Redesigning an antibody Fv against steroid delta-isomerase

The antibody Fv covered a patch of helices and loops on bacterial steroid delta-isomerase, where hydrophobic side chains lay among charged residues and exposed backbone. Binding was never measured, so every structure and outcome here is a computed prediction.

Target sequence: MTPAQIVRNWIDRFNASDIEGLAALYAPDAINHQVVTKPLKGRDEIKKLFEVEFGRAKMVCIPEKLHEAGDWAILEWRDPLGLQGCGFFEVKNDLIVFQRGYFDQLTFFRIQGIPVPEEYLKS

Starting Fv: VH: EVQLVESGGGLVQPGGSLRLSCAASGFTIDDYAIHWVRQAPGKGLEWVGWIFLLIDRTDYADSVKGRFTISADTSKNTAYLQMNSLRAEDTAVYYCARGEYGIAYWGQGTLVTVSS VL: DIQMTQSPSSLSASVGDRVTITCRASQDVDDWLAWYQQKPGKAPKLLIYSATSLQSGVPSRFSGSGSGTDFTLTISSLQPEDFATYYCQQNSGKSITFGQGTKVEIK

Modelled complex:
């Protein structure tokens, strides 16, 4: 399967709240790093995150564009609240081995109803 | 359904302490900033503080900084407001709330009365 | 802290009237401004966020305008359920602050 096909499966399983199917897309030692938080290391830690998130609320990923470059797929996405971001997925042997996420931090804080913390304002 | 329920309000003497609870359902408190807002009898709204566990941050209004502490227990999906060194001017209805751009979801409030 | 000053403090109006309430910030808050309605004994209800965006489920007779320091909440045709106190609120500065409130009463 291509990296893009793996990520389309990821989107479908994410939007179906399919924790087992979603975790099965990751290699045992995969890394998932959303850059505003610390990295999650290993399929078991990634699965625990999904168990917490889906156990209390429905999560929705709205795909905007999907790009492919070698072993990588890049997903441009938004959520129902208007947060926009991109995810980088490295795929080896039909499994996600590395995932990194970036998103719009101004919208991130605006959604929370809080001002941008001072440490994020210094550039 | 997003829901927040405050509890723990009551009568307390000046200099005393009280802990309020904010039980959340329909969302995971780890992922959203939880606000505390208070309203003294017959007065307007005053922001007290917030906790945002995803970025490991709290913040407080100057009027309560050093006396109040916001914390959370993720296993109970519950936030707390620990109020120490209470003063008469802390008498208010205390709301917990969640943002969604504005502050979109509010609890019913719990009354704290600080009186001799 | 950013001071939020509402005008008027109270007003009397009849059903069907057009009502405007203003809010002035002591510093530029861009569009990080919200409006709330509160009825006695109830929690506030969000009406407008980001200065002009109507919250889901809020009637279209409510609208917000402005940016920077001067903001207006408009009720195009006042209804019986609109008699309440209204607050503006900014979340641009280091702390979050509310206006002092505007009470809308039946004439």
């Amino acid at each position: 399967m291509t990296p893009a096909q793996i990520v389309r499966n990821w989107i479908d399983r994410f939007n179906a709240s399919d924790i087992e199917g979603l975790a099965a897309l990751y290699a045992p030692d995969a890394i998932n790093h959303q850059v505003v938080t610390k990295p999650l290391k290993g399929r078991d830690e990634i699965k625990k995150l999904f168990e917490v998130e889906f156990g209390r609320a429905k999560m929705v990923c709205i795909p905007e564009k999907l790009h492919e470059a070698g072993d990588w797929a890049i997903l441009e996405w938004r959520d129902p609240l208007g947060l926009q971001g991109c995810g980088f997925f490295e795929v080896k042997n039909d499994l996600i081995v590395f995932q990194r996420g970036y998103f719009d931090q101004l919208t991130f804080f605006r959604i929370q109803g809080i001002p941008v913390p001072e440490e994020y304002l210094k550039s | 359904e997003v829901q927040l329920v405050e509890s723990g309000g009551g009568l307390v003497q000046p200099g005393g302490s009280l802990r309020l609870s904010c039980a959340a359902s329909g969302f995971t408190i780890d992922d959203y900033a939880i606000h505390w807002v208070r309203q003294a009898p017959g007065k307007g709204l005053e922001w007290v503080g917030w906790i945002f566990l995803l970025i490991d941050r709290t913040d407080y209004a100057d009027s309560v900084k050093g006396r109040f502490t916001i914390s959370a227990d993720t296993s109970k999906n519950t936030a707390y407001l620990q109020m120490n060194s209470l003063r008469a001017e802390d008498t208010a209805v205390y709301y917990c709330a969640r943002g969604e751009y504005g502050i979109a979801y509010w609890g019913q409030g719990t009354l704290v009365t600080v009186s001799s | 802290d950013i001071q939020m000053t509402q005008s008027p403090s109270s007003l009397s109006a009849s059903v069907g009237d057009r009502v405007t309430i203003t809010c002035r910030a002591s510093q530029d808050v861009d569009d990080w401004l919200a409006w709330y309605q509160q009825k006695p004994g109830k929690a506030p209800k969000l009406l407008i966020y980001s200065a002009t965006s109507l919250q889901s489920g809020v009637p279209s007779r409510f609208s917000g305008s402005g940016s920077g320091t001067d903001f207006t909440l408009t009720i195009s045709s006042l209804q019986p359920e609109d008699f309440a106190t209204y607050y503006c609120q900014q979340n641009s500065g280091k702390s979050i602050t509310f206006g002092q409130g505007t009470k809308v009463e039946i004439k």

Numbering runs sequentially along each chain, with no antibody scheme. Each variant was compared with the parent sequence, the best design up to that point.

With heavy-chain Gly26Arg + Tyr32Arg + His35Tyr, the ranking was about unchanged. His35 had hydrogen-bonded to the backbone of target Gln112, and tyrosine also reached Gly113 and Ile114. However, heavy-chain Asp31 lost its bond to Gln112, perhaps offsetting that gain, and both arginines only grazed the target. The parent sequence was kept.

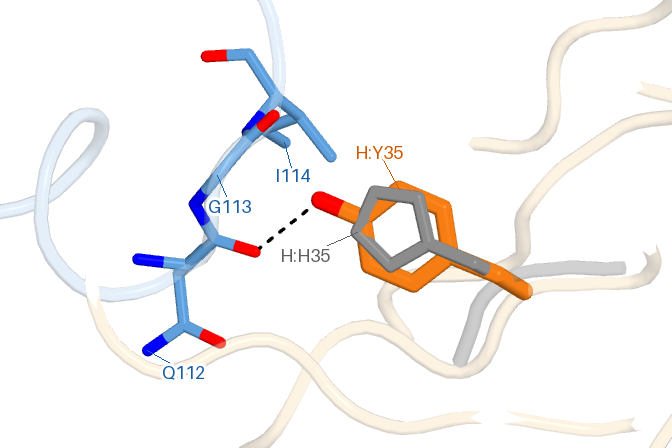
Heavy-chain His35Tyr, with the old side chain in gray, the new one in orange and target Gln112, Gly113 and Ile114 in blue. Dashes in these pictures mark polar contacts in a single prediction; the discussion ignores those that don't recur across predictions.

Heavy-chain Leu54Ser + Tyr101Gln ranked far worse. Leu54 in CDR-H2 had rested on target Thr37 and Phe108, and Tyr101 in CDR-H3 on Leu81, Arg110 and Ile111. The variant could not be placed reliably, possibly because smaller polar side chains gave up packing at both sites.

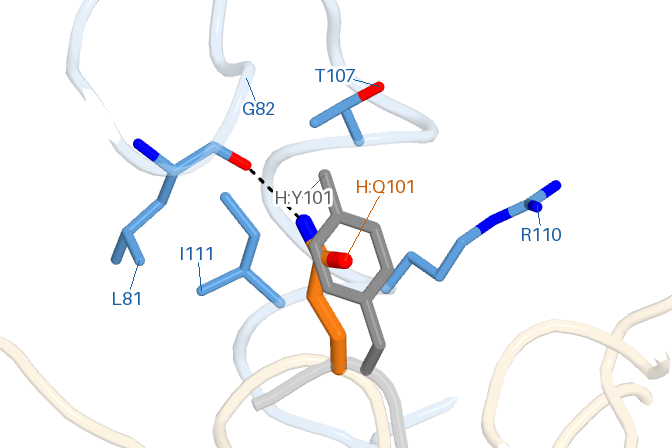
Heavy-chain Tyr101Gln beside target Leu81, Arg110 and Ile111.

Heavy-chain Ala33Leu + Phe52Tyr, together with light-chain Asp31Thr, was computed to be highly unfavorable. Ala33 and Phe52 had both met target Gln112, while the light-chain aspartate formed a salt bridge with Arg110. Crowding around Gln112 or loss of that charge pair could be responsible, but no dependable complex emerged to distinguish them.

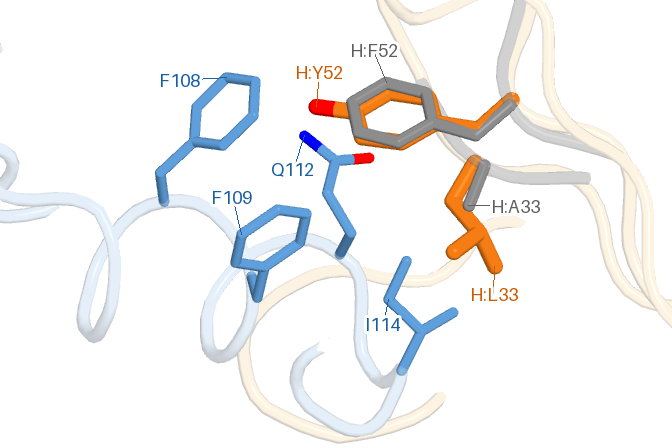
Heavy-chain Ala33Leu + Phe52Tyr, laid onto the earlier pose near target Phe108 and Gln112.

Heavy-chain Thr28Asp + light-chain Ser92Gly came out roughly neutral and was not adopted. Thr28's packing against target Arg56 faded, as did two heavy-chain framework hydrogen bonds to that arginine. Ser92 had made little contact, and its light-chain neighbor Asn91 now settled against target Ile114 and Pro115, which may have compensated.

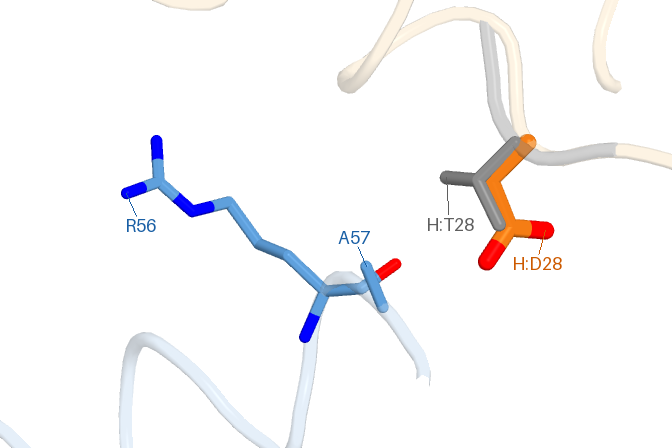
Heavy-chain Thr28Asp near target Arg56 and Ala57, with the old binder laid onto the new pose.

Under heavy-chain Ala33Thr + Phe52Tyr, the modelled interface deteriorated sharply, again leaving the placement uncertain. This time the light chain was untouched, suggesting that the site around target Phe108 and Gln112 resisted added bulk or polarity. Neither mutation was tested alone.

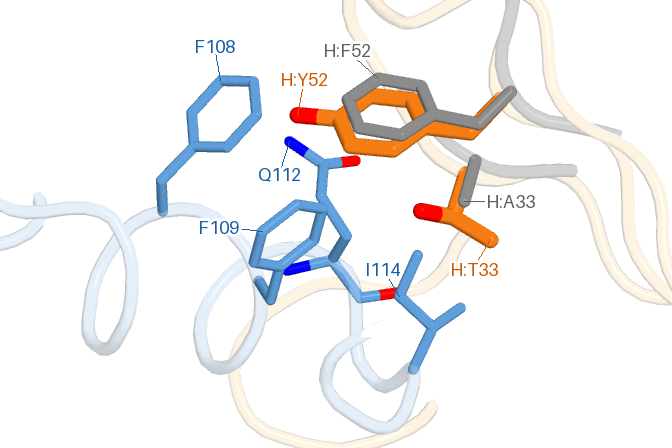
Heavy-chain Ala33Thr + Phe52Tyr, superimposed on the earlier pose near target Phe108 and Gln112.

Heavy-chain Tyr32Arg + Arg57Asn + Tyr101Gly ranked worse. Glycine kept the backbone hydrogen bond to target Ile111 but surrendered all the tyrosine's packing. Asn57 replaced a salt bridge to target Glu119 with a hydrogen bond, and position 32 stayed peripheral. The missing ring was a plausible cause, though not an isolated one.

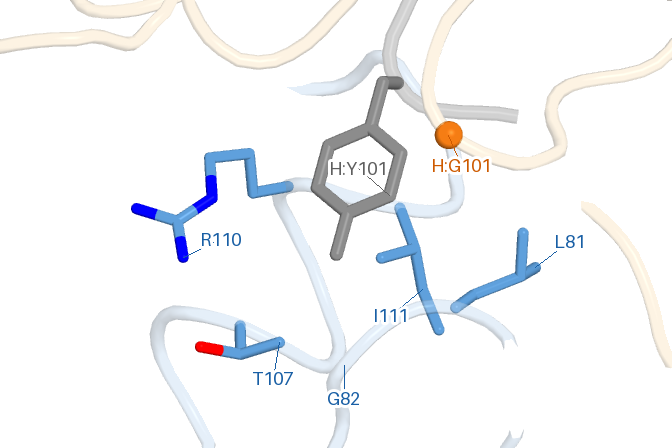
Heavy-chain Tyr101Gly with target Leu81, Arg110 and Ile111.

The pairing of heavy-chain Arg57His + light-chain Ile96Thr was computed to be unfavorable. Histidine lay against target Pro117 instead of pairing with Glu119, and threonine lost the isoleucine's hydrophobic contact with Pro115. Either loss could have mattered.

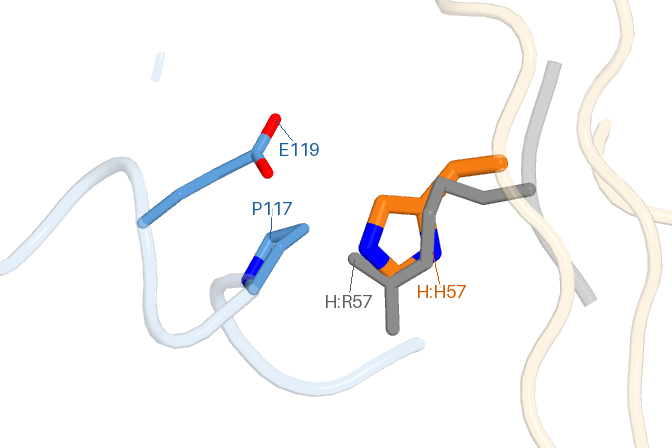
Heavy-chain Arg57His near target Pro117 and Glu119.

On its own, heavy-chain Tyr101Asn made the modelled interface deteriorate. Asparagine still held target Ile111 but no longer reached Leu81 or Arg110. The tyrosine's value therefore seemed to lie in a ring broad enough to span these residues, with a hydroxyl for the Leu81 backbone.

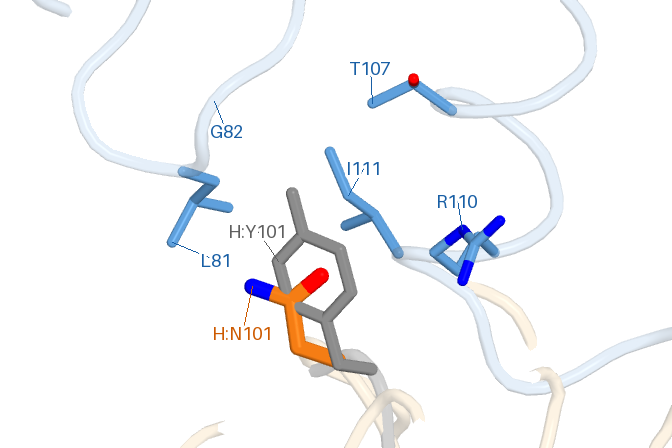
Heavy-chain Tyr101Asn facing target Leu81, Arg110 and Ile111.

Heavy-chain Phe52Leu + light-chain Gly93Ser ranked better and became the parent sequence. Leucine preserved the packing against target Phe108 and Gln112, while serine, like glycine, only brushed Pro115. Elsewhere, heavy-chain Phe27 gained a backbone hydrogen bond with target Arg56, and light-chain Trp32 reached Leu106. The smaller leucine may have let the Fv settle differently, but the two mutations share the credit.

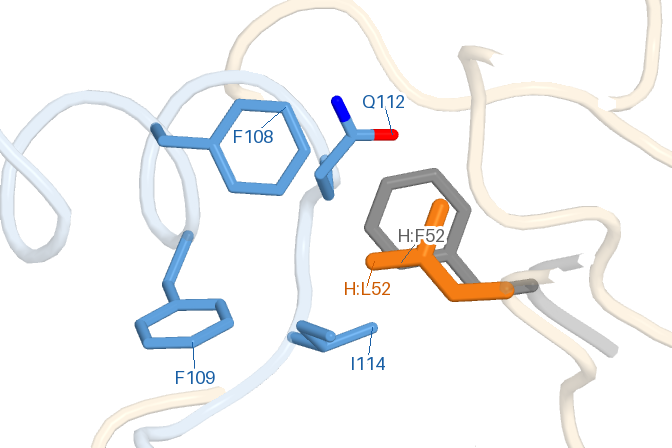
Heavy-chain Phe52Leu beside target Phe108, Phe109, Gln112 and Ile114.

Heavy-chain Tyr32Thr + Leu52Thr + Ile55Gln was computed to be strongly unfavorable. Thr52 hydrogen-bonded to target Gln112 but left Phe108, Gln55 put a polar amide against Phe108 and Phe109, and Thr32 made little contact. These target phenylalanines probably preferred hydrophobic partners.

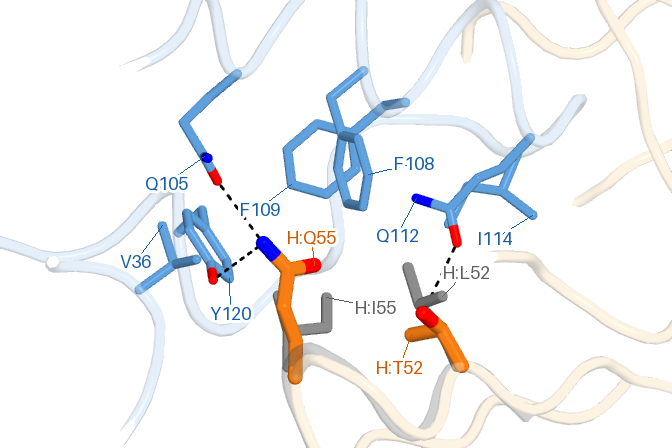
Heavy-chain Leu52Thr + Ile55Gln around target Phe108, Phe109 and Gln112.

The single mutation heavy-chain Asp31Gln ranked worse. Aspartate had sat near the like charge of target Glu53, whereas glutamine hydrogen-bonded to it and kept the backbone bond to Gln112. Heavy-chain Thr28 lost its contact with Glu53, but the contacts do not readily explain the result.

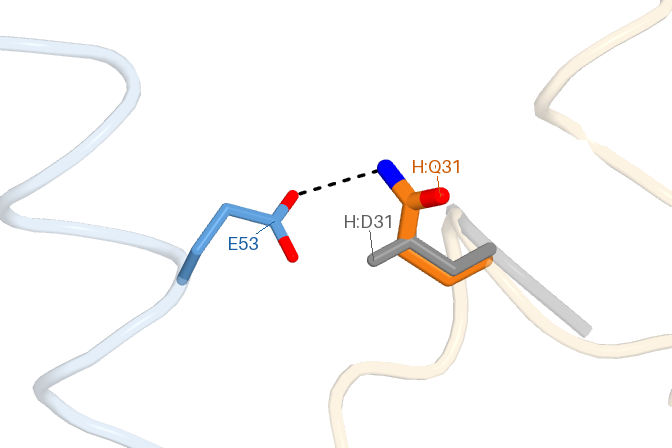
Heavy-chain Asp31Gln next to target Glu53.

With heavy-chain Gly99Ala, the modelled interface improved, and the mutation was carried forward. Glycine had only skimmed target Ile111 and Gln112, but the added methyl packed against Gln112, presumably filling a small gap. Heavy-chain Thr28 and Asp30 also gained polar contacts with target Arg56, although heavy-chain Glu100 lost its backbone bond with Ile111.

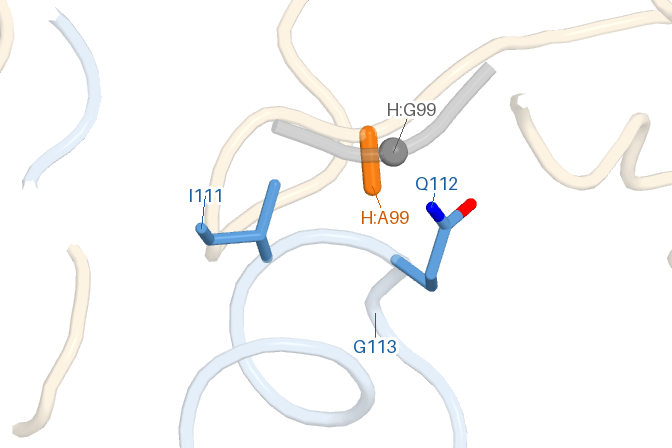
Heavy-chain Gly99Ala with target Ile111, Gln112 and Gly113.

At the same position, heavy-chain Ala99Lys was computed to be unfavorable. Lysine touched target Gly113 as well as Gln112, but heavy-chain Leu52 lost contact with Gln112. A long, charged side chain probably disturbed a space that suited a methyl group.

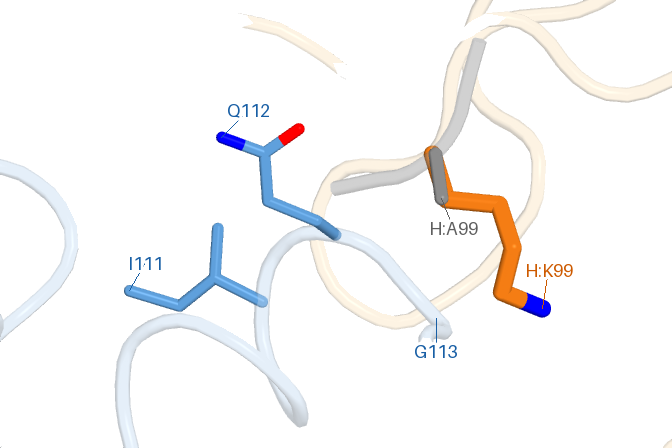
Heavy-chain Ala99Lys with target Ile111, Gln112 and Gly113.

Heavy-chain Thr28Ser + Asp30Tyr + Arg57Glu ranked better and was kept. Ser28 hydrogen-bonded to the backbone of target Val52, and Tyr30 traded a salt bridge with Arg56 for packing on the helix residues Leu49 and Val52. Glu57 gave up another salt bridge and sat near the like charge of target Glu119. The helix contacts may have outweighed that apparent cost, though the effects were not separated.

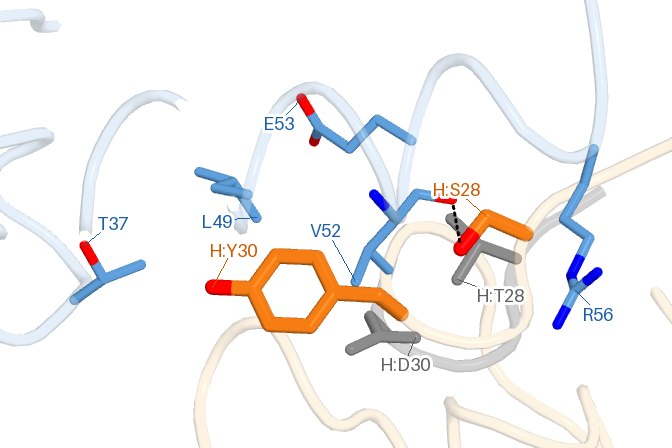
Heavy-chain Thr28Ser + Asp30Tyr against target Leu49, Val52 and Arg56.

That variant was the best overall and ranked far better than the start. It carried heavy-chain Thr28Ser + Asp30Tyr + Phe52Leu + Arg57Glu + Gly99Ala and light-chain Gly93Ser.

Final Fv: VH: EVQLVESGGGLVQPGGSLRLSCAASGFSIYDYAIHWVRQAPGKGLEWVGWILLLIDETDYADSVKGRFTISADTSKNTAYLQMNSLRAEDTAVYYCARAEYGIAYWGQGTLVTVSS VL: DIQMTQSPSSLSASVGDRVTITCRASQDVDDWLAWYQQKPGKAPKLLIYSATSLQSGVPSRFSGSGSGTDFTLTISSLQPEDFATYYCQQNSSKSITFGQGTKVEIK

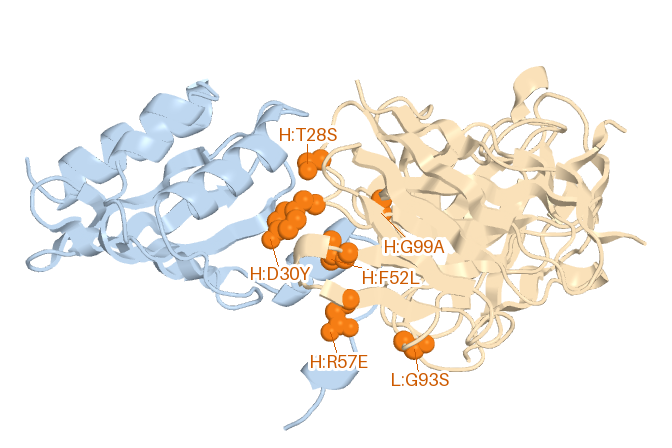
The final complex, with the target in pale blue, the binder in pale orange and the mutated side chains as orange spheres.

Taken together, the predictions favored a close fit around target Phe108 through Pro115. In the heavy chain, the clearest preferences were tyrosine at 101, spanning target Leu81, Arg110 and Ile111, and alanine at 99, against Gln112. Evidence from combined mutations also supported a small residue at 33, hydrophobic side chains at 52, 54 and 55, and Ser28 with an aromatic Tyr30 on the target's Leu49 and Val52 helix. Light-chain Asp31 and Trp32 held target Arg110, and light-chain Ile96 covered Pro115.

The predictions disfavored shrinking heavy-chain Tyr101, placing lysine at 99, enlarging 33 and 52 together, and combinations that made the hydrophobic CDR-H2 residues polar. Charge matching alone was a poor guide: relieving an apparent repulsion at heavy-chain Asp31 ranked worse, while the best design gave up salt bridges and gained packing.